Mutating an antibody Fv against a dodecin domain-containing protein

The target was a dodecin domain-containing protein, with this sequence: MPPAKDYVRRRRPSPRITSETAKVIKLVGTSTDSWEDAAQSALDDADETLEGITGIEIESQTADVQDGRIQEYTTTIHVSFGLQR

The starting design paired a heavy-chain and a light-chain variable domain: VH: EVQLVESGGGLVKPGGSLKLSCAASGFTFSSKAMSWVRQTPEKRLEWVAMIFKDGSNKYYPDSVKGRFTISRDNAKNTLYLQMSSLRSEDTAMYYCARQAPALAFKYWGQGTLVTVSS VL: DIQMTQSPASQSASLGESVTITCLASQTIDFLLAWYQQKPGKSPQLLIYAADQLADGVPSRFSGSGSGTKFSFKISSLQAEDFVSYYCQQSYSRPYTFGGGTKLEIK

Here is the predicted structure of the unmutated complex.
Amino acid sequence: MPPAKDYVRRRRPSPRITSETAKVIKLVGTSTDSWEDAAQSALDDADETLEGITGIEIESQTADVQDGRIQEYTTTIHVSFGLQR
Amino acid sequence: EVQLVESGGGLVKPGGSLKLSCAASGFTFSSKAMSWVRQTPEKRLEWVAMIFKDGSNKYYPDSVKGRFTISRDNAKNTLYLQMSSLRSEDTAMYYCARQAPALAFKYWGQGTLVTVSS
Amino acid sequence: DIQMTQSPASQSASLGESVTITCLASQTIDFLLAWYQQKPGKSPQLLIYAADQLADGVPSRFSGSGSGTKFSFKISSLQAEDFVSYYCQQSYSRPYTFGGGTKLEIK
Repeated sequence: MPPAKDYVRRRRPSPRITSETAKVIKLVGTSTDSWEDAAQSALDDADETLEGITGIEIESQTADVQDGRIQEYTTTIHVSFGLQR
Repeated sequence: EVQLVESGGGLVKPGGSLKLSCAASGFTFSSKAMSWVRQTPEKRLEWVAMIFKDGSNKYYPDSVKGRFTISRDNAKNTLYLQMSSLRSEDTAMYYCARQAPALAFKYWGQGTLVTVSS
Repeated sequence: DIQMTQSPASQSASLGESVTITCLASQTIDFLLAWYQQKPGKSPQLLIYAADQLADGVPSRFSGSGSGTKFSFKISSLQAEDFVSYYCQQSYSRPYTFGGGTKLEIK
């Protein structure tokens, strides 16, 4: 049995503290095409209001299903970005 | 500068119809989901419609489903709300809104007033 | 549908005081809670998104907290322009729903 070192650790949305290296916020995107496009939609929203985006972490991927078909993808991300001095 | 400007409100009798418009500028309209949100005379806020960026998926609460239709013309940067079978409880200020961080509504127009009265 | 119960419906306070407004969700909305300010005759303006993230240009005297079902919004050191109305809103599940609002009045 492999060790659990790859188990994802996630930052909680609250409390928010200023990190000494980066800040992290949670965003949600949706798409009719894919979880990847949903994540990009959320990232595009972040890019409109934040500077210095350095990465994302996927928190969850979900989908609405009707009649056995996926209708809508939802991806929740944590966006990291640089600190201003 | 993001701007959303609603128009098309007015006085209408119960059972009547109106079509609202929202002119959008200052952002890539065709890449954003859009919503309509209304505020009643009692100051309650109610979300009433949402449409995905390409017009493919549309969502409504039960209170307006079957009576209201959201649509968009991405070539004209315009969002629409076709309202039919209007009732007195549909009297409200109707706002055009764009979702942004964490699906909140960051950008709102000034609103257009719809009054449904005998 | 997720019901948002906002309290109090109205609150009186003096300049320089602090106030706290609460929203309760009828089921979990995780962190997808926003707070809006609305001045008379104007459209709502976003203050807080994702429960605790301050929107751009919003003064630091505004803050939010909570997750799951219970959320708080606080204004520290009240200014004259803060005596207006406030709303919470969940975006976890359609239909998106708003709290009933809180009108903040100067004593």

The Fv sat across a target strand and a neighbouring helix. Heavy-chain Lys32, Lys53 and Arg98 formed salt bridges with the helix's Asp37, Asp45 and Glu48, while heavy-chain Phe52 lay against target Thr30, Ser31, Thr32 and Glu72. Heavy-chain Leu103 and light-chain Phe31 and Leu32 gathered around target Val28 on the strand, and light-chain Arg94 paired with target Glu72.

All structures were modelled, and every effect on binding was a computational judgement of the predicted interface, not a measurement. Residues are numbered sequentially along each chain. Each variant was built on and compared with the reference, the best design up to that point.

Variant 1. Heavy-chain Pro101 to Ile was predicted to bind better and became the reference. Proline in this CDR-H3 position had only grazed target Leu27 and Thr49. Isoleucine packed against Leu27, and its backbone hydrogen-bonded to target Val28 and Asp45. Heavy-chain Arg98 gained a salt bridge to Asp45, although heavy-chain Lys32 lost its bridge to target Glu48. A branched hydrophobic side chain and a backbone NH, which proline lacks, may both have helped.

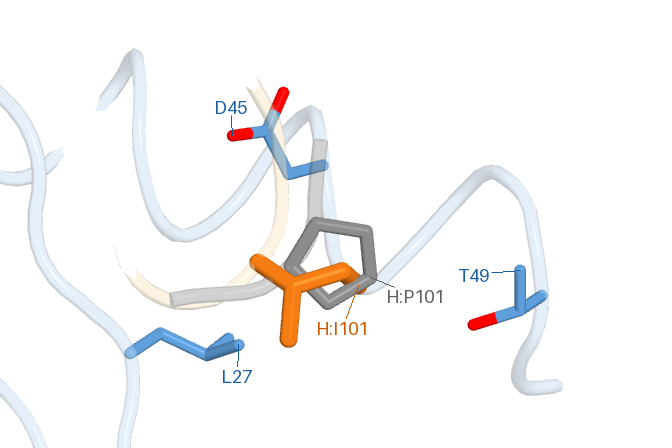
Heavy-chain Pro101 to Ile beside target Leu27, Asp45 and Thr49, with the old side chain gray, the new one orange and target residues blue. The close-ups each come from a single predicted structure, whose polar contacts are dashed; the text follows the consensus of the predictions, so the two can differ.

Variant 2. Heavy-chain Lys32 to Thr with light-chain Tyr49 to Arg was predicted to bind far worse. Lys32 had paired with target Asp45, a salt bridge that neutral threonine cannot make, while framework Tyr49 had only brushed target Lys26. The variant had no reliable pose, and the two effects could not be separated.

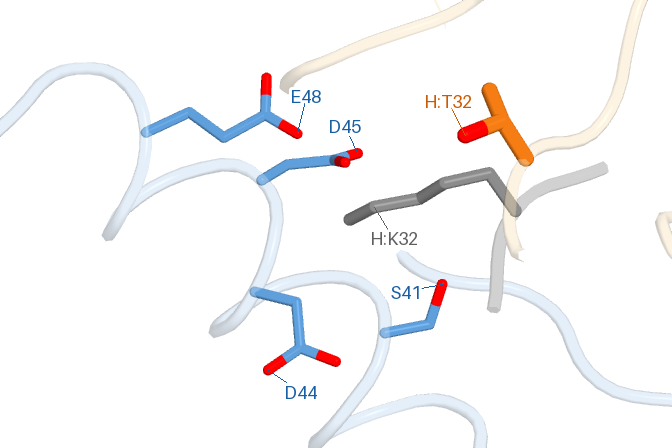
Heavy-chain Lys32 to Thr, with target Ser41, Asp44, Asp45 and Glu48.

Variant 3. Changing heavy-chain Asn57 to Gln and Tyr59 to Glu was predicted to be damaging. In CDR-H2, Asn57 had rested on target Thr32, and Tyr59 had lightly touched target Gln71. No dependable pose emerged, though a new acid near target Glu72 may have been unfavourable.

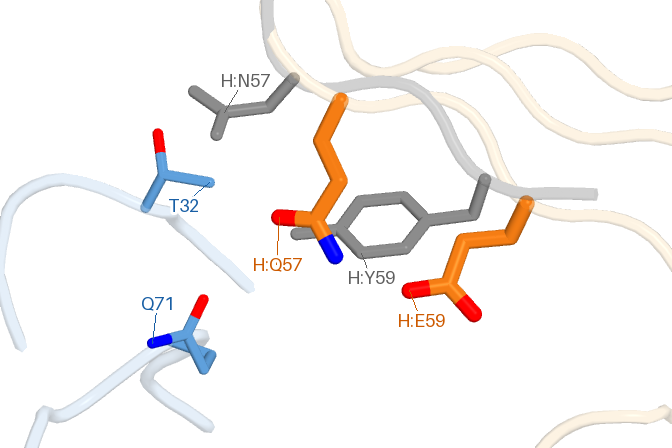
Heavy-chain Asn57 to Gln and Tyr59 to Glu, near target Thr32 and Gln71.

Variant 4. Heavy-chain Gln99 to Arg plus light-chain Gln53 to Glu was predicted to bind far better, and both were carried forward. Gln99 had scarcely reached target Asp45, whereas the longer arginine hydrogen-bonded to target Thr30. Gln53 had lacked a stable contact, but glutamate formed a salt bridge with target Lys23. As the pose shifted, heavy-chain Ile101 traded its backbone hydrogen bonds for extra packing on target Ala46, Thr49 and Leu50. Either mutation, or both, could have driven the gain.

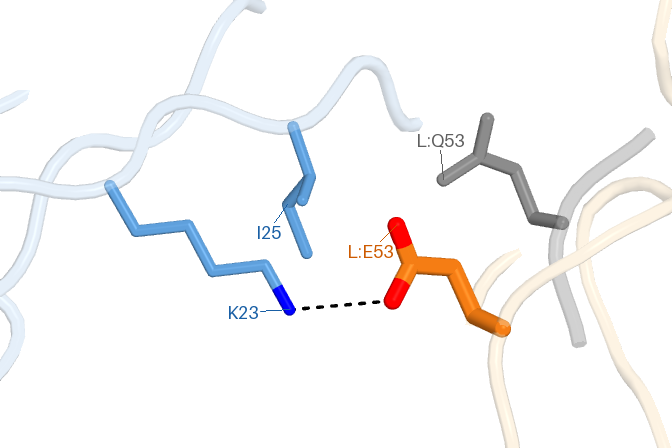
Light-chain Gln53 to Glu, with target Lys23 and Ile25.

Variant 5. With heavy-chain Lys53 to Arg and Asn57 to His, the Fv was predicted to bind much worse. Arginine kept lysine's salt bridges to target Asp33 and Asp37, and histidine still lay on target Thr32. The pose moved, however, and heavy-chain Ile101 lost target Ala46 and Leu50, which may have contributed.

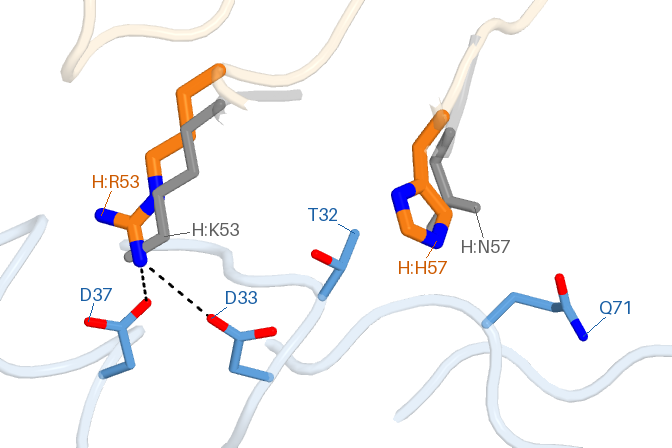
Heavy-chain Lys53 to Arg and Asn57 to His, with target Thr32, Asp33, Asp37 and Gln71.

Variant 6. Heavy-chain Arg99 to Gln together with Ile101 to Glu was predicted to be severely damaging. The Fv took a different pose, with Gln99 against target Thr49 in place of arginine's hydrogen bond to Thr30. Glu101 left isoleucine's patch of target Leu27, Ala46, Thr49 and Leu50 and only skimmed Gln84. A charge probably suited that largely nonpolar patch poorly.

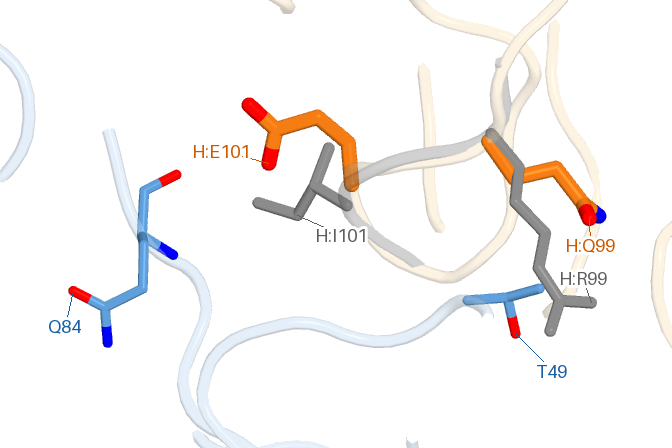
Heavy-chain Ile101 to Glu and Arg99 to Gln, with target Thr49 and Gln84 and the old binder laid onto the new pose.

Variant 7. Heavy-chain Lys53 to Arg, on its own, was predicted to bind far worse. Both salt bridges to target Asp33 and Asp37 persisted, and heavy-chain Asp54 even moved away from the like-charged Asp33, so the contacts did not explain the loss. This mutation could by itself have accounted for variant 5.

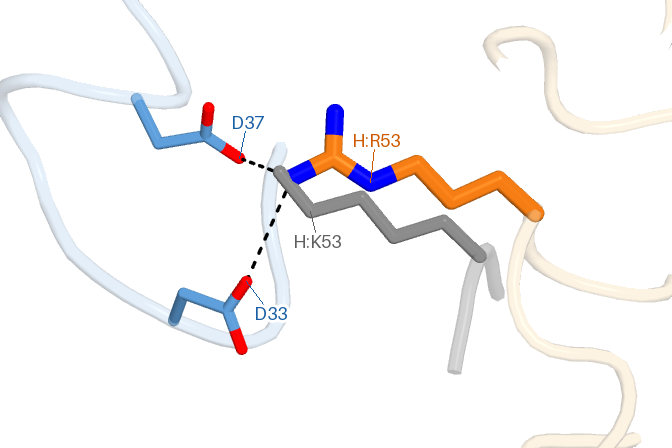
Heavy-chain Lys53 to Arg, beside target Asp33 and Asp37.

Variant 8. Returning heavy-chain Ile101 to Pro was predicted to be highly damaging, and left no trustworthy pose. The compact proline ring presumably could not reproduce isoleucine's packing on target Leu27, Ala46, Thr49 and Leu50, and may also have constrained the loop.

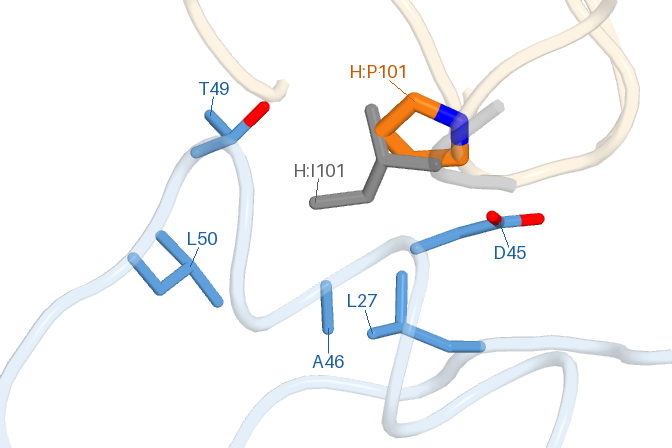
Heavy-chain Ile101 to Pro, laid onto the earlier pose, with target Leu27, Asp45, Ala46, Thr49 and Leu50.

Variant 9. Light-chain Asp30 to Ser and Asp56 to Glu were together predicted to bind much worse. Asp30 in CDR-L1 had paired with target Lys26, while serine held no lasting contact. Position 56 stayed marginally in touch with target Thr49. The pose shifted, costing heavy-chain Lys53 its bridge to target Asp33. Losing the charge at position 30 was a plausible cause, but was not isolated.

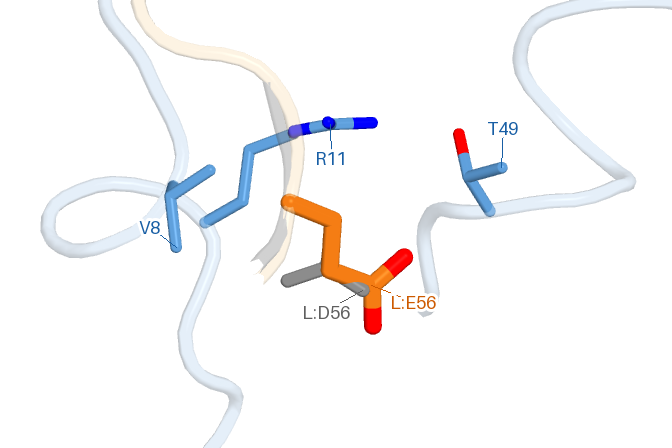
Light-chain Asp56 to Glu, with target Val8, Arg11 and Thr49 and the old binder laid onto the new pose.

Variant 10. Combining heavy-chain Ile101 to Gly with light-chain Tyr92 to Glu was predicted to be strongly damaging. Glycine made a backbone hydrogen bond with target Val28 but had no side chain to cover the Leu27 patch, which likely mattered. Neither residue at position 92 engaged the target steadily. In the shifted pose, heavy-chain Lys53 lost target Asp33 and heavy-chain Lys106 lost its hydrogen bond to target Thr49.

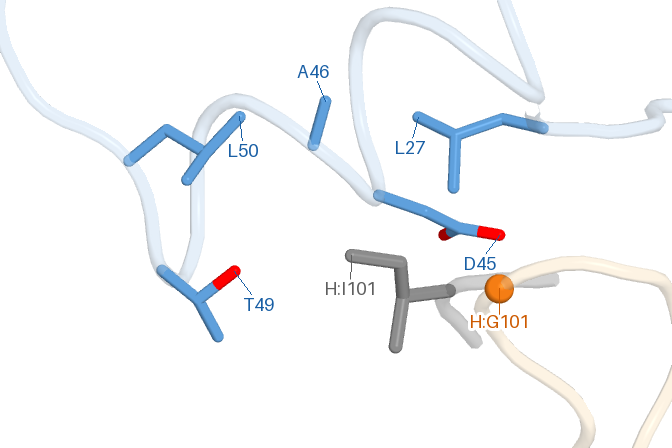
Heavy-chain Ile101 to Gly, with target Leu27, Asp45, Ala46, Thr49 and Leu50.

Variant 11. The set of heavy-chain Asp54 to Pro, heavy-chain Leu103 to Thr and light-chain Tyr49 to Asn was predicted to bind far worse, with no clear pose. Leu103 had covered target Val28 and Thr30, and Tyr49 had leaned on target Thr49. Smaller polar replacements may have cost more than any benefit from removing Asp54's charge near target Asp33.

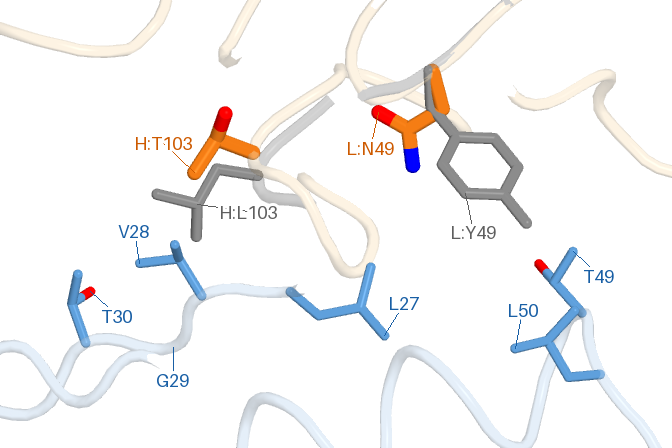
Heavy-chain Leu103 to Thr and light-chain Tyr49 to Asn, laid onto the earlier pose, with target Leu27 through Thr30, Thr49 and Leu50.

Variant 12. Light-chain Ser91 to Thr with Arg94 to Tyr was predicted to be advantageous and became the reference. Position 91 in CDR-L3 made no steady contact either way. Arg94 had formed salt bridges with target Asp64 and Glu72, whereas tyrosine both packed on Glu72 and hydrogen-bonded to it. Heavy-chain Tyr59 also gained a hydrogen bond to Glu72. A ring with a hydroxyl appeared to suit this acid, though the credit belonged to the pair.

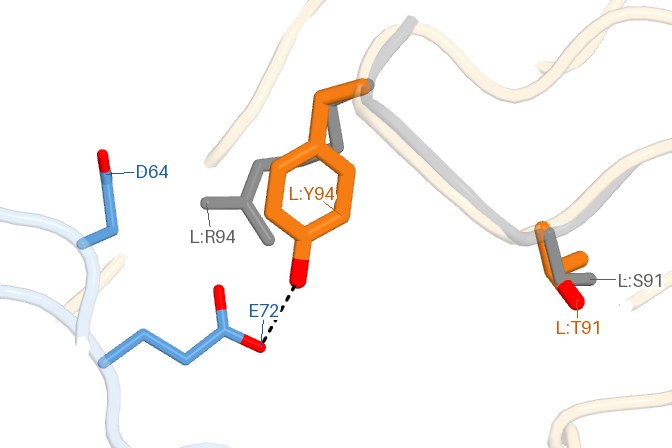
Light-chain Arg94 to Tyr and Ser91 to Thr, with target Asp64 and Glu72.

Variant 13. A variant carrying heavy-chain Phe52 to Trp, heavy-chain Tyr107 to Met and light-chain Asp30 to Glu was predicted to bind far worse and could not be placed confidently. Tryptophan may have crowded phenylalanine's site on target Thr30, Ser31, Thr32 and Glu72. Methionine lacked the hydroxyl for Tyr107's hydrogen bond to target Glu48, and glutamate lengthened the acid that had paired with target Lys26.

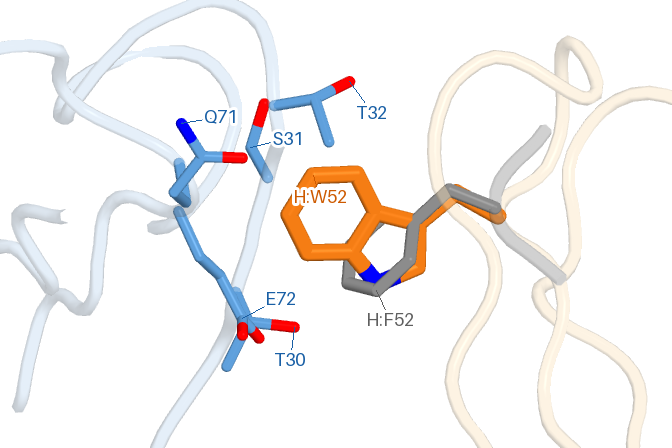
Heavy-chain Phe52 to Trp, laid onto the earlier pose, with target Thr30, Ser31, Thr32, Gln71 and Glu72.

Variant 14. Heavy-chain Ile101 to Ala alongside light-chain Glu53 to Asn was predicted to be very damaging, leaving the pose uncertain. Alanine removed most of the side chain on the target's Leu27 patch. Glu53 had packed on target Ile25 and paired with Lys23, and asparagine lacked the charge for that bridge.

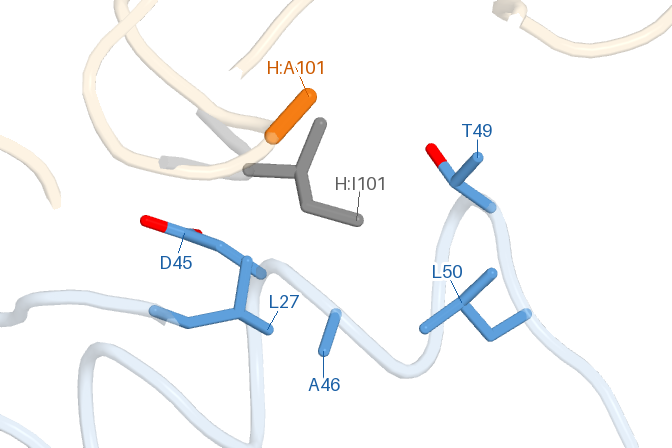
Heavy-chain Ile101 to Ala, laid onto the earlier pose, with target Leu27, Asp45, Ala46, Thr49 and Leu50.

Variant 15. Mutating heavy-chain Arg98 to Lys and light-chain Asp30 to Thr gave an Fv predicted to bind much worse, without a reliable pose. Arginine's broad guanidinium group had bridged target Asp45 and Glu48, which lysine might span less easily. Threonine removed the negative charge facing target Lys26.

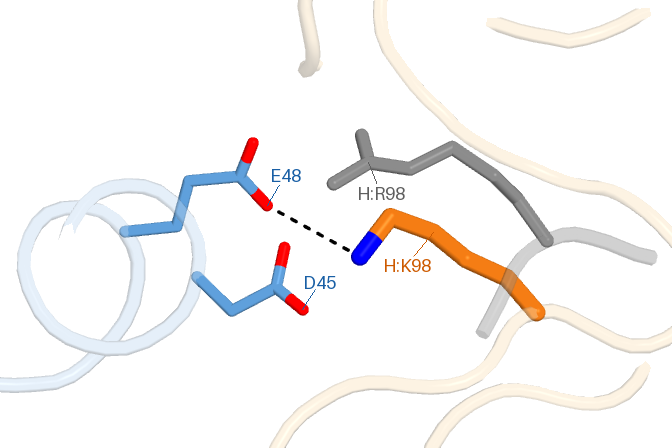
Heavy-chain Arg98 to Lys, beside target Asp45 and Glu48.

Variant 16. Heavy-chain Ile101 to Ala, now alone, was predicted to bind far worse, again without a credible pose. A methyl group was apparently too small for target Leu27, Ala46, Thr49 and Leu50. Variant 14 therefore revealed little about light-chain Glu53.

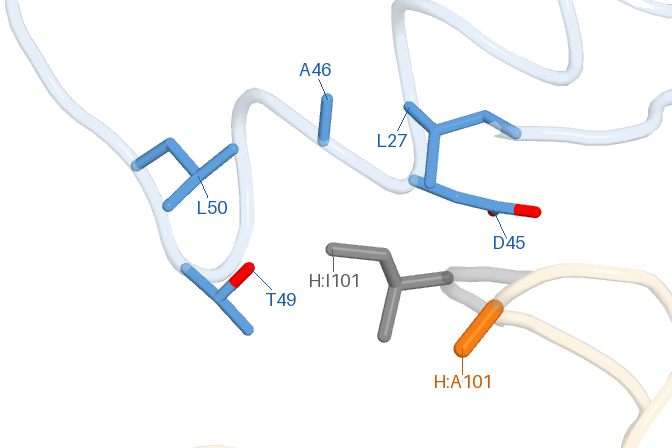
Heavy-chain Ile101 to Ala as a single mutation, with target Leu27, Asp45, Ala46, Thr49 and Leu50.

Variant 17. Heavy-chain Ser56 to Asp, heavy-chain Asn57 to His and light-chain Tyr92 to Glu were jointly predicted to bind better, and all were kept. Histidine retained asparagine's packing on target Thr32 but not its hydrogen bond to the backbone of target Gln71. Positions 56 and 92 had no stable contacts before or after. Heavy-chain Asp54 no longer lay close to the like-charged target Asp33, but heavy-chain Tyr59 lost its bond to target Glu72, so the contacts gave no clear explanation. The result did suggest that His57 and Glu92 had not been the main problems in variants 5 and 10.

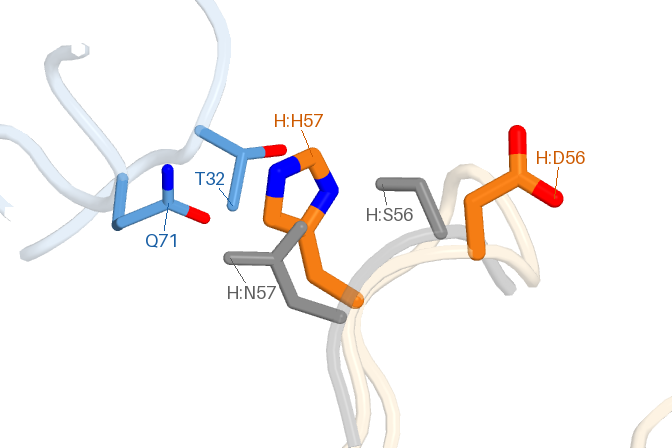
Heavy-chain Asn57 to His and Ser56 to Asp, with target Thr32 and Gln71.

Variant 18. Heavy-chain Ile101 to Val with Leu103 to Glu was predicted to be severely damaging and yielded no dependable pose. Valine shortened the side chain on the target's Leu27 patch, and glutamate put a charge where leucine had covered hydrophobic target Val28. Valine alone remained untested.

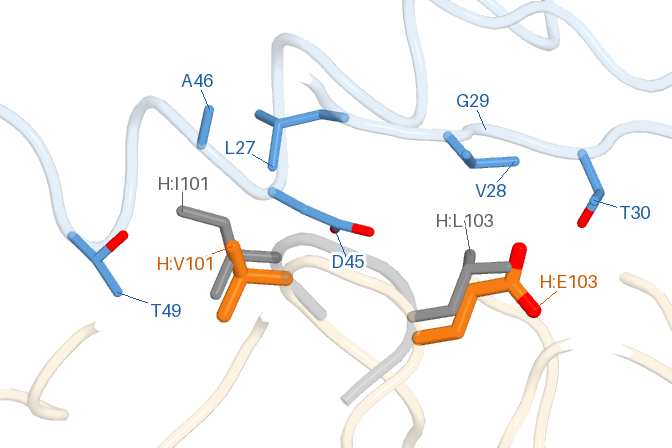
Heavy-chain Ile101 to Val and Leu103 to Glu, with target Leu27 through Thr30, Asp45, Ala46 and Thr49.

Variant 17 was the best design overall, with a confidently modelled interface, and was predicted to bind far better than the start. It had acquired heavy-chain Asp56, His57, Arg99 and Ile101, and light-chain Glu53, Thr91, Glu92 and Tyr94.

Its sequence was: VH: EVQLVESGGGLVKPGGSLKLSCAASGFTFSSKAMSWVRQTPEKRLEWVAMIFKDGDHKYYPDSVKGRFTISRDNAKNTLYLQMSSLRSEDTAMYYCARRAIALAFKYWGQGTLVTVSS VL: DIQMTQSPASQSASLGESVTITCLASQTIDFLLAWYQQKPGKSPQLLIYAADELADGVPSRFSGSGSGTKFSFKISSLQAEDFVSYYCQQTESYPYTFGGGTKLEIK

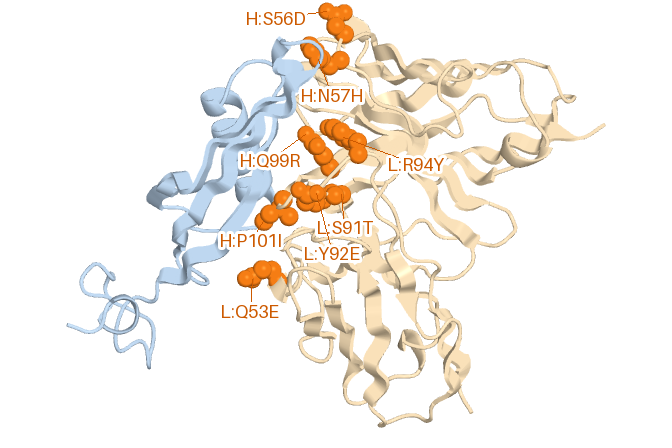
The whole final complex, with the target pale blue, the binder pale orange and side chains that differ from the start as orange spheres.

Against this target, the predictions favoured a hydrophobic centre ringed by matched polar groups. The clearest preference was for a substantial nonpolar side chain, isoleucine, at heavy-chain 101, covering target Leu27, Ala46, Thr49 and Leu50. Beside it, heavy-chain Leu103 and light-chain Phe31 and Leu32 covered target Val28, and heavy-chain Phe52 lay on target Ser31, Thr32 and Glu72.

Around this centre, the favoured design set heavy-chain Lys32 and Arg98 against the acidic helix at target Asp45 and Glu48, and heavy-chain Lys53 against target Asp33 and Asp37. Light-chain Asp30 and Glu53 met target Lys26 and Lys23. Hydrogen-bonding side chains completed the rim, with heavy-chain Arg99 at target Thr30, heavy-chain Tyr107 at target Glu48 and light-chain Tyr94 at target Glu72.

The predictions argued most directly against proline or alanine at heavy-chain 101 and arginine at heavy-chain 53, each tested alone. Evidence from combined mutations also discouraged putting charges in the hydrophobic centre, shrinking its side chains or removing the salt bridges to target Lys26 and Asp45.